# Mutating a nanobody against a MoaD/ThiS family protein

The target is a MoaD/ThiS family protein from Clostridia.

Target sequence: MRVNVHFYADGIDMFVPGAKFGEKVQVDVPSDSTVGDVLKQLGIPVNVFTLVVNGKVTTSEKKCSENDTIYLLEAVNGA

Starting nanobody, numbered sequentially rather than by an antibody scheme: EVQLVESGGGLVQAGGSLRLSCVASGITSNLEASAWYRQPPGNERDWVATIIEEVEVYADSVKGRFTVSRDNAKNTLYLQMNSLEPEDTATYYCWDYRRRIWGQGTLVTVSS

Co-folded model of the target and the binder:
């Protein structure tokens, strides 16, 4: 199963060497994989970034579908 | 110097509408990932809406009433606010995820 990951967070290069803001990567994972499984394969902690899939903020437990796009955003707490 | 400047705030009656703008200056790339936040008087800044490329995400409290959009040619982020309620009273800020900067804010006051 192929899933797309789009990085829209500063500091992603701490986990994915060479990754830059706005970069897109494709990840091949088993057909029963979750968002968390995709992040683990990339070396990304599941609780650091805000996760958006299909126009919704979601958790690492959401199951992926073929060609899903996972957006990683900086988690911005209040001011 | 990169700056975000919000405008369009003001006083409006409950049930009314406003459209906020956030113009980015001094940048060479698009606002491909941006957000609106708001800070009610005496409270913390709360997330309102995010736009990532063509994907729009909304806080539950504004879903169906507010619409975020972007004009890449003008480097401008918009927030269309309909069916305004007194609880929407706040200073509204835009946020640029790429540059990690805030605008100065624009005040929206919704009277009952």
């Amino acid at each position: 199963m192929r899933v797309n990951v789009h990085f829209y967070a500063d500091g992603i290069d701490m986990f994915v060497p060479g990754a830059k803001f706005g970069e897109k990567v494709q990840v091949d994972v088993p057909s029963d994989s979750t968002v968390g499984d995709v992040l683990k394969q990339l070396g990304i902690p599941v609780n650091v970034f805000t996760l958006v899939v299909n126009g919704k903020v979601t958790t690492s437990e959401k199951k992926c579908s073929e060609n899903d796009t996972i957006y990683l955003l900086e988690a911005v707490n209040g001011a | 110097e990169v700056q975000l400047v919000e405008s369009g705030g003001g006083l409006v009656q409950a049930g009314g509408s406003l459209r906020l703008s956030c113009v980015a200056s001094g940048i060479t790339s698009n606002l491909e990932a941006s957000a609106w936040y708001r800070q009610p008087p005496g409270n913390e800044r709360d997330w309102v809406a995010t736009i990532i490329e063509e994907v729009e995400v909304y806080a539950d409290s504004v879903k169906g009433r507010f619409t975020v959009s972007r004009d890449n040619a003008k480097n401008t982020l918009y927030l269309q606010m309909n069916s305004l309620e007194p609880e929407d009273t706040a200073t509204y800020y835009c946020w640029d995820y790429r540059r990690r900067i805030w605008g100065q804010g624009t005040l929206v006051t919704v009277s009952s």

All structures and outcomes here are computed predictions, not laboratory measurements.

## The CDR3 arginines

Is R100M, in the binder's CDR3, harmful or helpful?

Prediction: Helpful, apparently. Binder R100 lies against target D10 and E74 and forms a salt bridge with E74. Methionine gives up the bridge and the D10 contact but still rests on E74. This suggests that a long, flexible side chain serves here without needing a positive charge. R100M is carried forward.

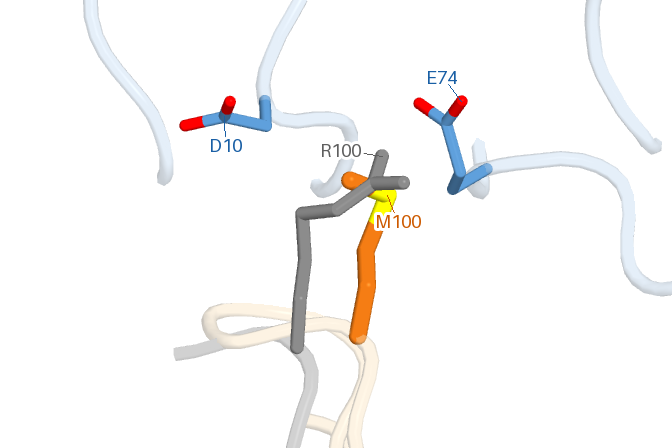
R100M beside target D10 and E74, with the old side chain in gray, the new one in orange and target residues in blue. Each close-up shows one of several predicted models, with close polar atoms joined by dashes; some don't hold up in repeat predictions, and the text doesn't count them.

Will R98N, in the same loop, let the binder engage the target more strongly?

Prediction: No, the modelled binding is far weaker. Binder R98 leans on target F21, whereas the asparagine variant cannot be placed reliably on the target. Arginine can lay its long chain and flat guanidinium group against an aromatic ring, which the shorter asparagine may be unable to match. R98 stays.

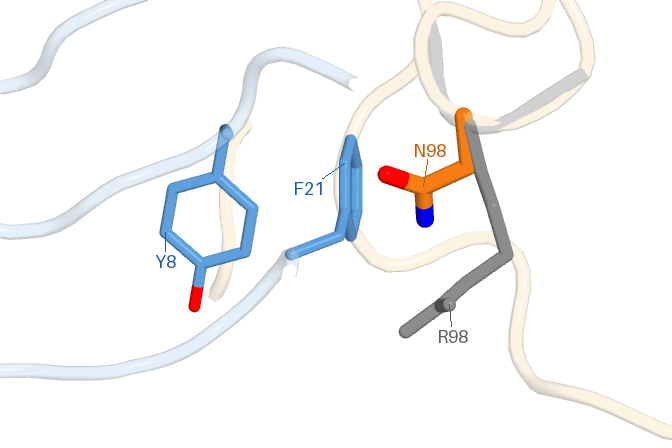
R98N laid onto the earlier design's pose, with target Y8 and F21.

Does I52L/R98V, which alters CDR2 and CDR3, represent an improvement in binding?

Prediction: No, a large regression is expected. Binder I52 sits in a hydrophobic patch made of target Y8, V52, Y71 and L73, while binder R98 meets target F21. The variant has no dependable binding position. Leucine branches differently from isoleucine, and valine lacks arginine's reach, so either could be responsible. Neither is kept.

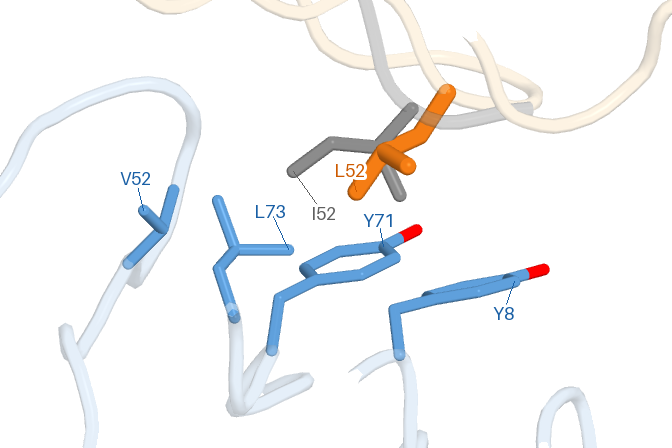
I52L among target Y8, V52, Y71 and L73.

## CDR1 and CDR2 around target Y8

How would you classify the effect of the CDR1 mutation E32P on affinity: enhancing, neutral or detrimental?

Prediction: Detrimental to computed affinity. In the best design so far, E32 touches target Y8 and F21, but proline reaches only Y8. The lost contact may account for the decline, as may the constraint that proline puts on the loop's backbone. E32 is retained.

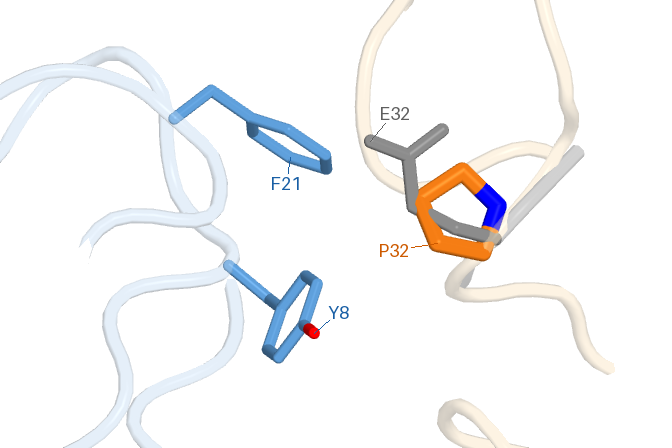
E32P next to target Y8 and F21.

Does E56I, in CDR2, leave the target bound more firmly than the best design so far does?

Prediction: No, it is expected to be held far less firmly. Binder E56 only grazes target G55, yet with isoleucine there is no longer a clear way for the two proteins to sit together. So marginal a contact does not explain so large a loss. The mutation is dropped.

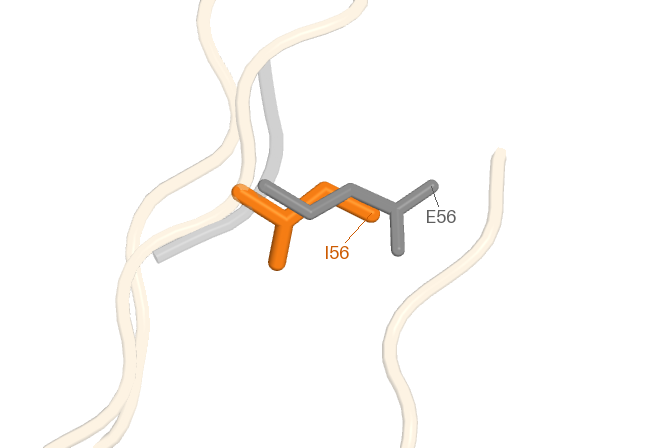
E56I, with no target residue near enough to be drawn.

Is E32R/E53D, spanning CDR1 and CDR2, harmful or helpful?

Prediction: Very harmful, apparently. Binder E53 hydrogen-bonds to target H6 and Y8, lies against that tyrosine and forms a salt bridge with target K24. Binder E32 contacts target Y8 and F21. After the two mutations, the binder's placement is uncertain. Aspartate may be too short for E53's partners, and arginine reverses a nearby charge, but their effects cannot be separated. Both glutamates stay.

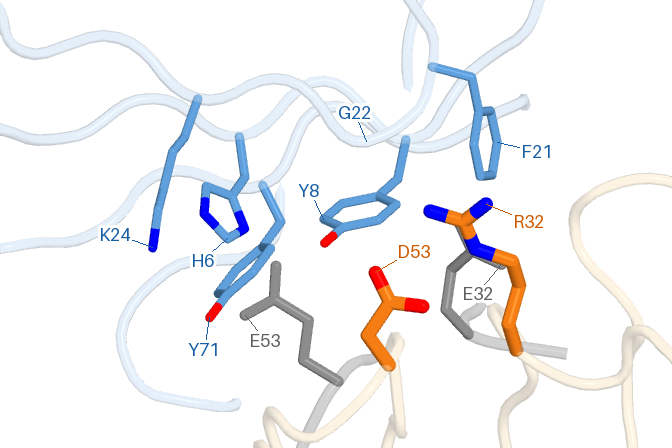
E32R/E53D with target H6, Y8, F21, G22, K24 and Y71.

Will I52L/R98S, in CDR2 and CDR3, give stronger engagement of the target?

Prediction: No, the computed engagement is much weaker. No trustworthy complex emerges to show whether leucine fits the patch around target Y71 and L73, or whether serine reaches target F21. Since R98N alone causes a large loss, removing the arginine could be enough here too, and leucine's own effect remains unknown. The pair is discarded.

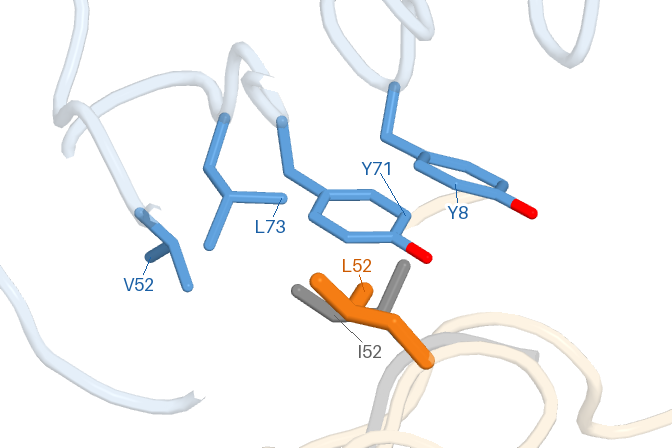
I52L facing target Y8, V52, Y71 and L73.

Is the CDR2 variant I52M/E56L an improvement in binding?

Prediction: No, modelled binding regresses. Binder M52 meets the same target residues as isoleucine (Y8, V52, Y71 and L73), and binder L56 skims target G55 as glutamate does. The losses appear elsewhere: binder E32 leaves target Y8, and binder E53 loses its salt bridge to target K24. One or both mutations may shift the loops enough to disturb these neighbours. Neither is adopted.

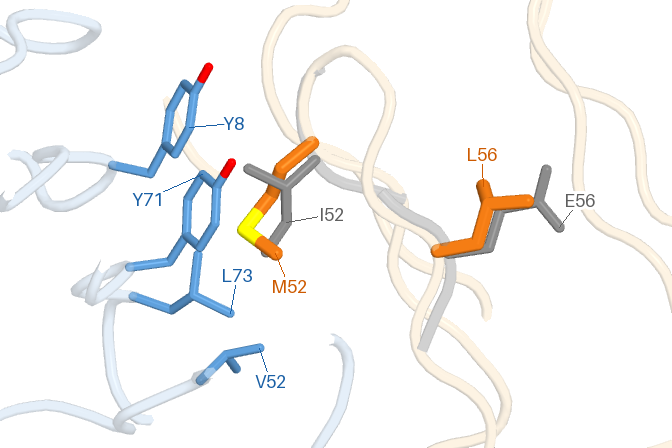
I52M/E56L with target Y8, V52, Y71 and L73.

Is E53M/W95F, in CDR2 and CDR3, enhancing, neutral or detrimental for affinity?

Prediction: Strongly detrimental to expected affinity. Methionine cannot reproduce binder E53's polar links to target H6, Y8 and K24, and phenylalanine offers less surface than binder W95 presents to target V76. Either could matter, but the variant's position is too doubtful for its contacts to be read. E53 and W95 remain.

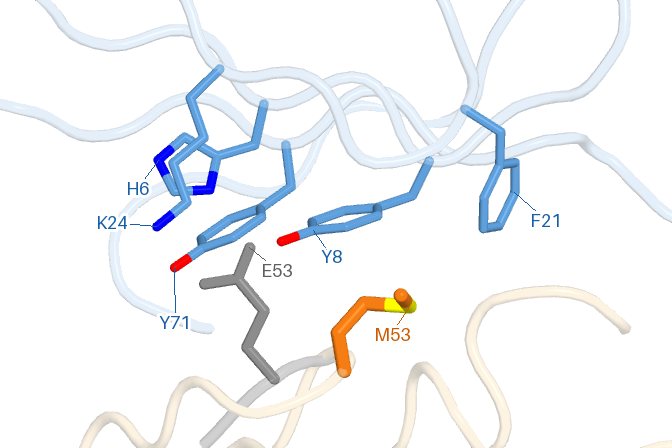
E53M near target H6, Y8, F21, K24 and Y71.

With E32K/V55T, in CDR1 and CDR2, would you expect a firmer hold than the best design so far achieves?

Prediction: No, the modelled hold is far looser. Binder E32 rests on target Y8 and F21, and binder V55 on target Y71, while the variant finds no convincing fit. Lysine reverses a charge, and threonine puts a hydroxyl into a nonpolar contact. Both variants with a positive residue at binder position 32 fare badly, but each carries a second mutation, so charge is only a suspect. The pair is set aside.

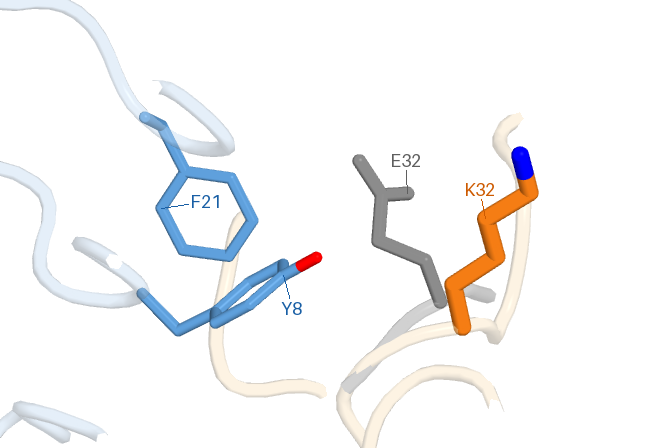
E32K laid onto the earlier design's pose, beside target Y8 and F21.

## Loop residues at and behind the interface

Is S34A, in CDR1, harmful or helpful?

Prediction: Helpful, it appears. Neither serine nor alanine keeps up a contact with the target. In the variant, however, binder E53 gains a hydrogen bond to target Y71 and settles against it. The benefit is probably indirect, with removal of the hydroxyl perhaps letting the neighbouring loop sit differently. S34A joins R100M in the best design so far.

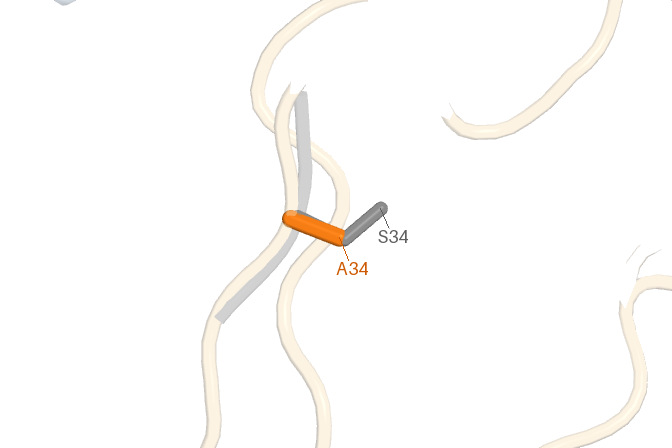
S34A, with no target residue close enough to show.

Will E53S, in CDR2, let the binder engage the target more strongly?

Prediction: No, far less strongly, as computed. Binder E53 now hydrogen-bonds to target H6, Y8 and Y71 and pairs with the charge of target K24. With serine, the complex has no well-defined arrangement. This mutation isolates position 53 and suggests that glutamate's reach and carboxylate matter together, a reading consistent with the aspartate and methionine variants. E53 is kept.

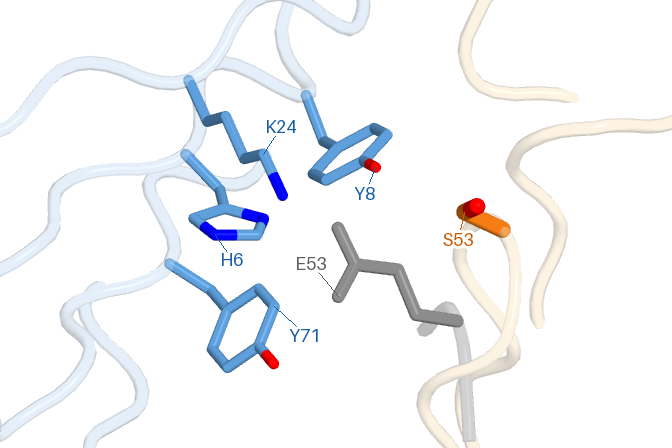
E53S with target H6, Y8, K24 and Y71.

Does R98F, in CDR3, represent an improvement in binding?

Prediction: No, predicted binding falls sharply. An aromatic ring might seem a natural partner for target F21, which binder R98 touches, yet the variant cannot be positioned with any certainty. Like asparagine, phenylalanine lacks arginine's combination of length, flexibility and charge, though the contacts do not reveal which property counts. R98 stays again.

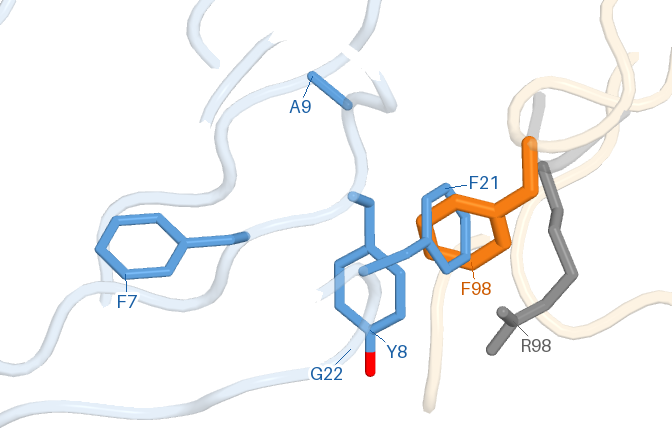
R98F laid onto the earlier design's pose, with target F7, Y8, A9, F21 and G22.

## CDR2 against the target's strands

How would you classify T50V/I52V, both in CDR2: enhancing, neutral or detrimental?

Prediction: Enhancing for modelled affinity. At binder position 50, valine replaces threonine's hydroxyl with a methyl and still only brushes target L73. At binder position 52, the smaller valine keeps target Y8, Y71 and L73 but lets go of target V52. Binder Y97 also gains a contact with target E74. Compact, nonpolar side chains may seat better on these strands, although neither mutation can be credited alone. Both are carried forward.

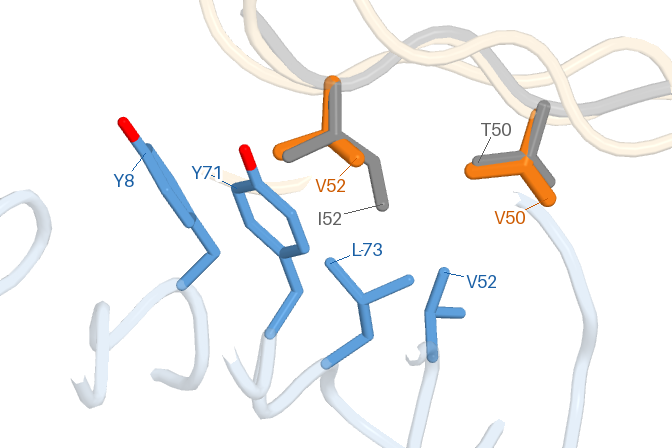
T50V/I52V with target Y8, V52, Y71 and L73.

Does V50Y/V57L, also in CDR2, hold the target more firmly than the best design so far?

Prediction: No, a much weaker hold is expected. Binder V50 sits at the fringe of target L73, and binder V57 fits against target V52, G55 and K56. With both side chains enlarged, no reliable binding arrangement is found. Crowding is a plausible cause, from either position or both. The two valines remain.

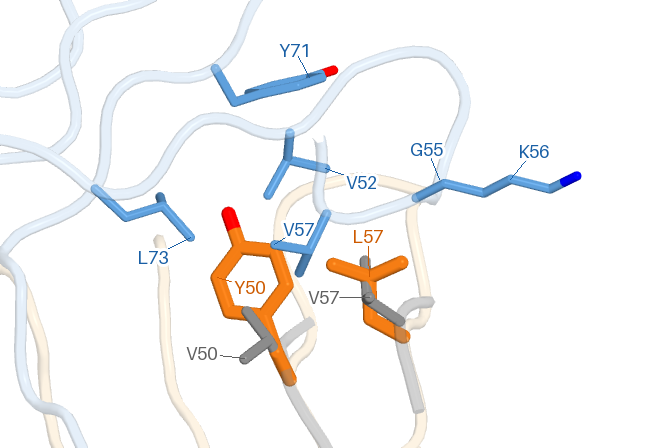
V50Y/V57L with target V52, G55, K56, V57, Y71 and L73.

Is V50L, on its own, harmful or helpful?

Prediction: Apparently helpful. Where valine scarcely reaches target L73, binder L50 nestles against both target L73 and target V52. Leucine's extra carbon seems to fill a hydrophobic gap without the bulk or hydroxyl of tyrosine. L50 becomes part of the best design so far.

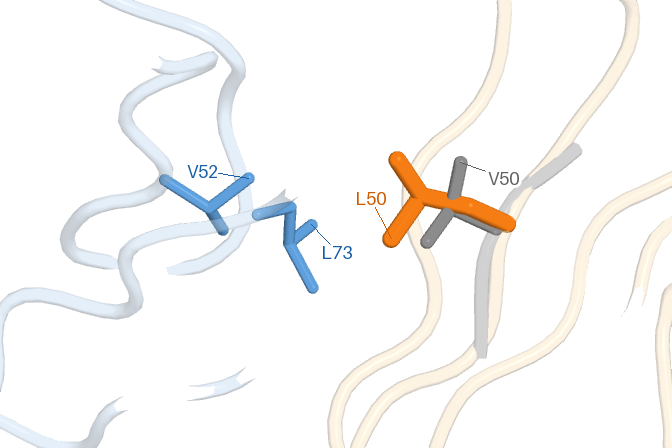
V50L beside target V52 and L73.

## The CDR3 aromatic residues

Will A33S/Y97F, in CDR1 and CDR3, make the binder engage more strongly?

Prediction: No, the modelled interaction is far weaker. Binder A33 presses on target Y8, whereas serine makes only glancing contact with target Y8, F21 and L73. At binder position 97, phenylalanine keeps target L73 but trades target F21 and E74 for V76. Binder V57 also loses target V52.

New contacts appear as well: binder E32 meets target Y8, and binder R98 forms a salt bridge with target D10. The interface seems to shift in a way that these gains do not repay, and either mutation could drive it. Neither is kept.

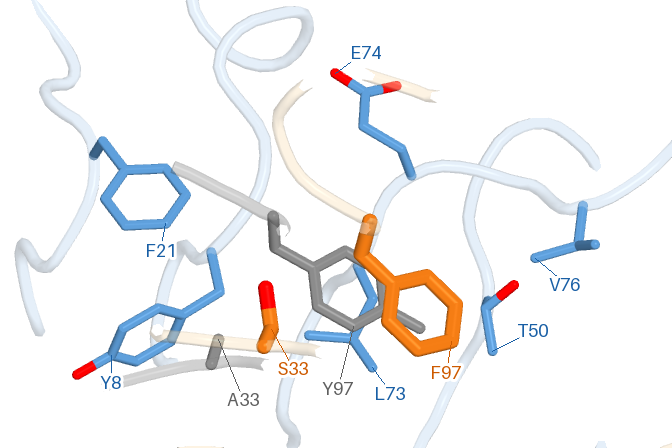
A33S/Y97F with target Y8, F21, T50, L73, E74 and V76.

Does W95V, in CDR3, improve binding to the target?

Prediction: No, computed binding declines. Binder W95 lies against target V76, as do framework residues Y37 and W102 of the binder. Valine makes no lasting contact with the target, probably because it is too small to span the distance that the indole ring covers. W95 is retained.

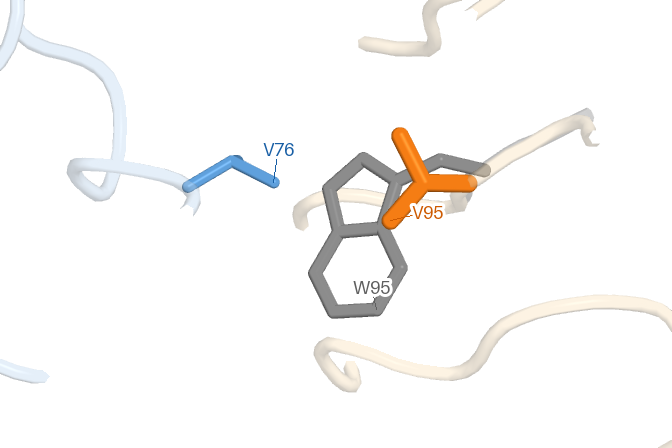
W95V next to target V76.

## The whole interface

The best design overall carries S34A/T50L/I52V/R100M. It is predicted to bind far better than the starting nanobody, and its interface is modelled with confidence.

Final sequence: EVQLVESGGGLVQAGGSLRLSCVASGITSNLEAAAWYRQPPGNERDWVALIVEEVEVYADSVKGRFTVSRDNAKNTLYLQMNSLEPEDTATYYCWDYRRMIWGQGTLVTVSS

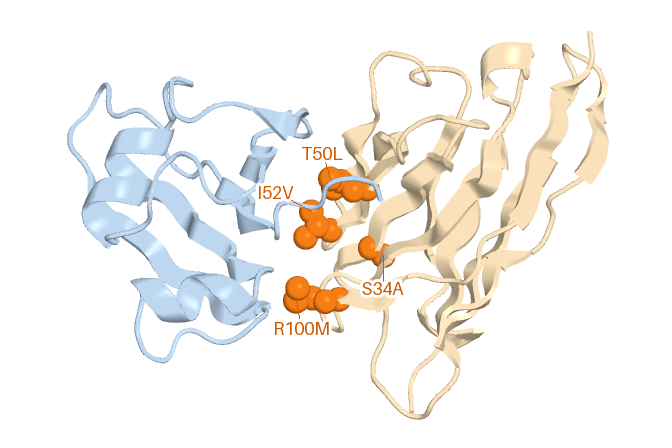
The whole final complex, with the target in pale blue, the binder in pale orange and the side chains that differ from the start as orange spheres.

The predictions favor a binder that covers the target's strands with moderately sized nonpolar side chains. Binder L50 reaches target V52 and L73, while binder V52 covers target Y8, Y71 and L73. Binder A33, V55 and V57 extend that surface. Beside it, glutamate is preferred at binder position 53, where it hydrogen-bonds to target H6, Y8 and Y71.

In CDR3, they favor tryptophan at 95 against target V76, arginine at 98 against target F21, and methionine over arginine at 100 beside target E74. Binder Y97 spans target F21, L73 and E74. Away from direct contact, alanine is preferred to serine at binder position 34. The unmutated framework also takes part: binder Y37 and W102 meet target V76, binder W47 meets target V57, and the backbone of binder R45 hydrogen-bonds to that of target G78.

The predictions argue against replacing binder E53 or R98, shrinking W95 to valine, or introducing proline at 32 or isoleucine at 56. Positive charge at 32, added bulk at 50 and 57 together, and A33S/Y97F are also disfavored, though that evidence comes only from paired mutations.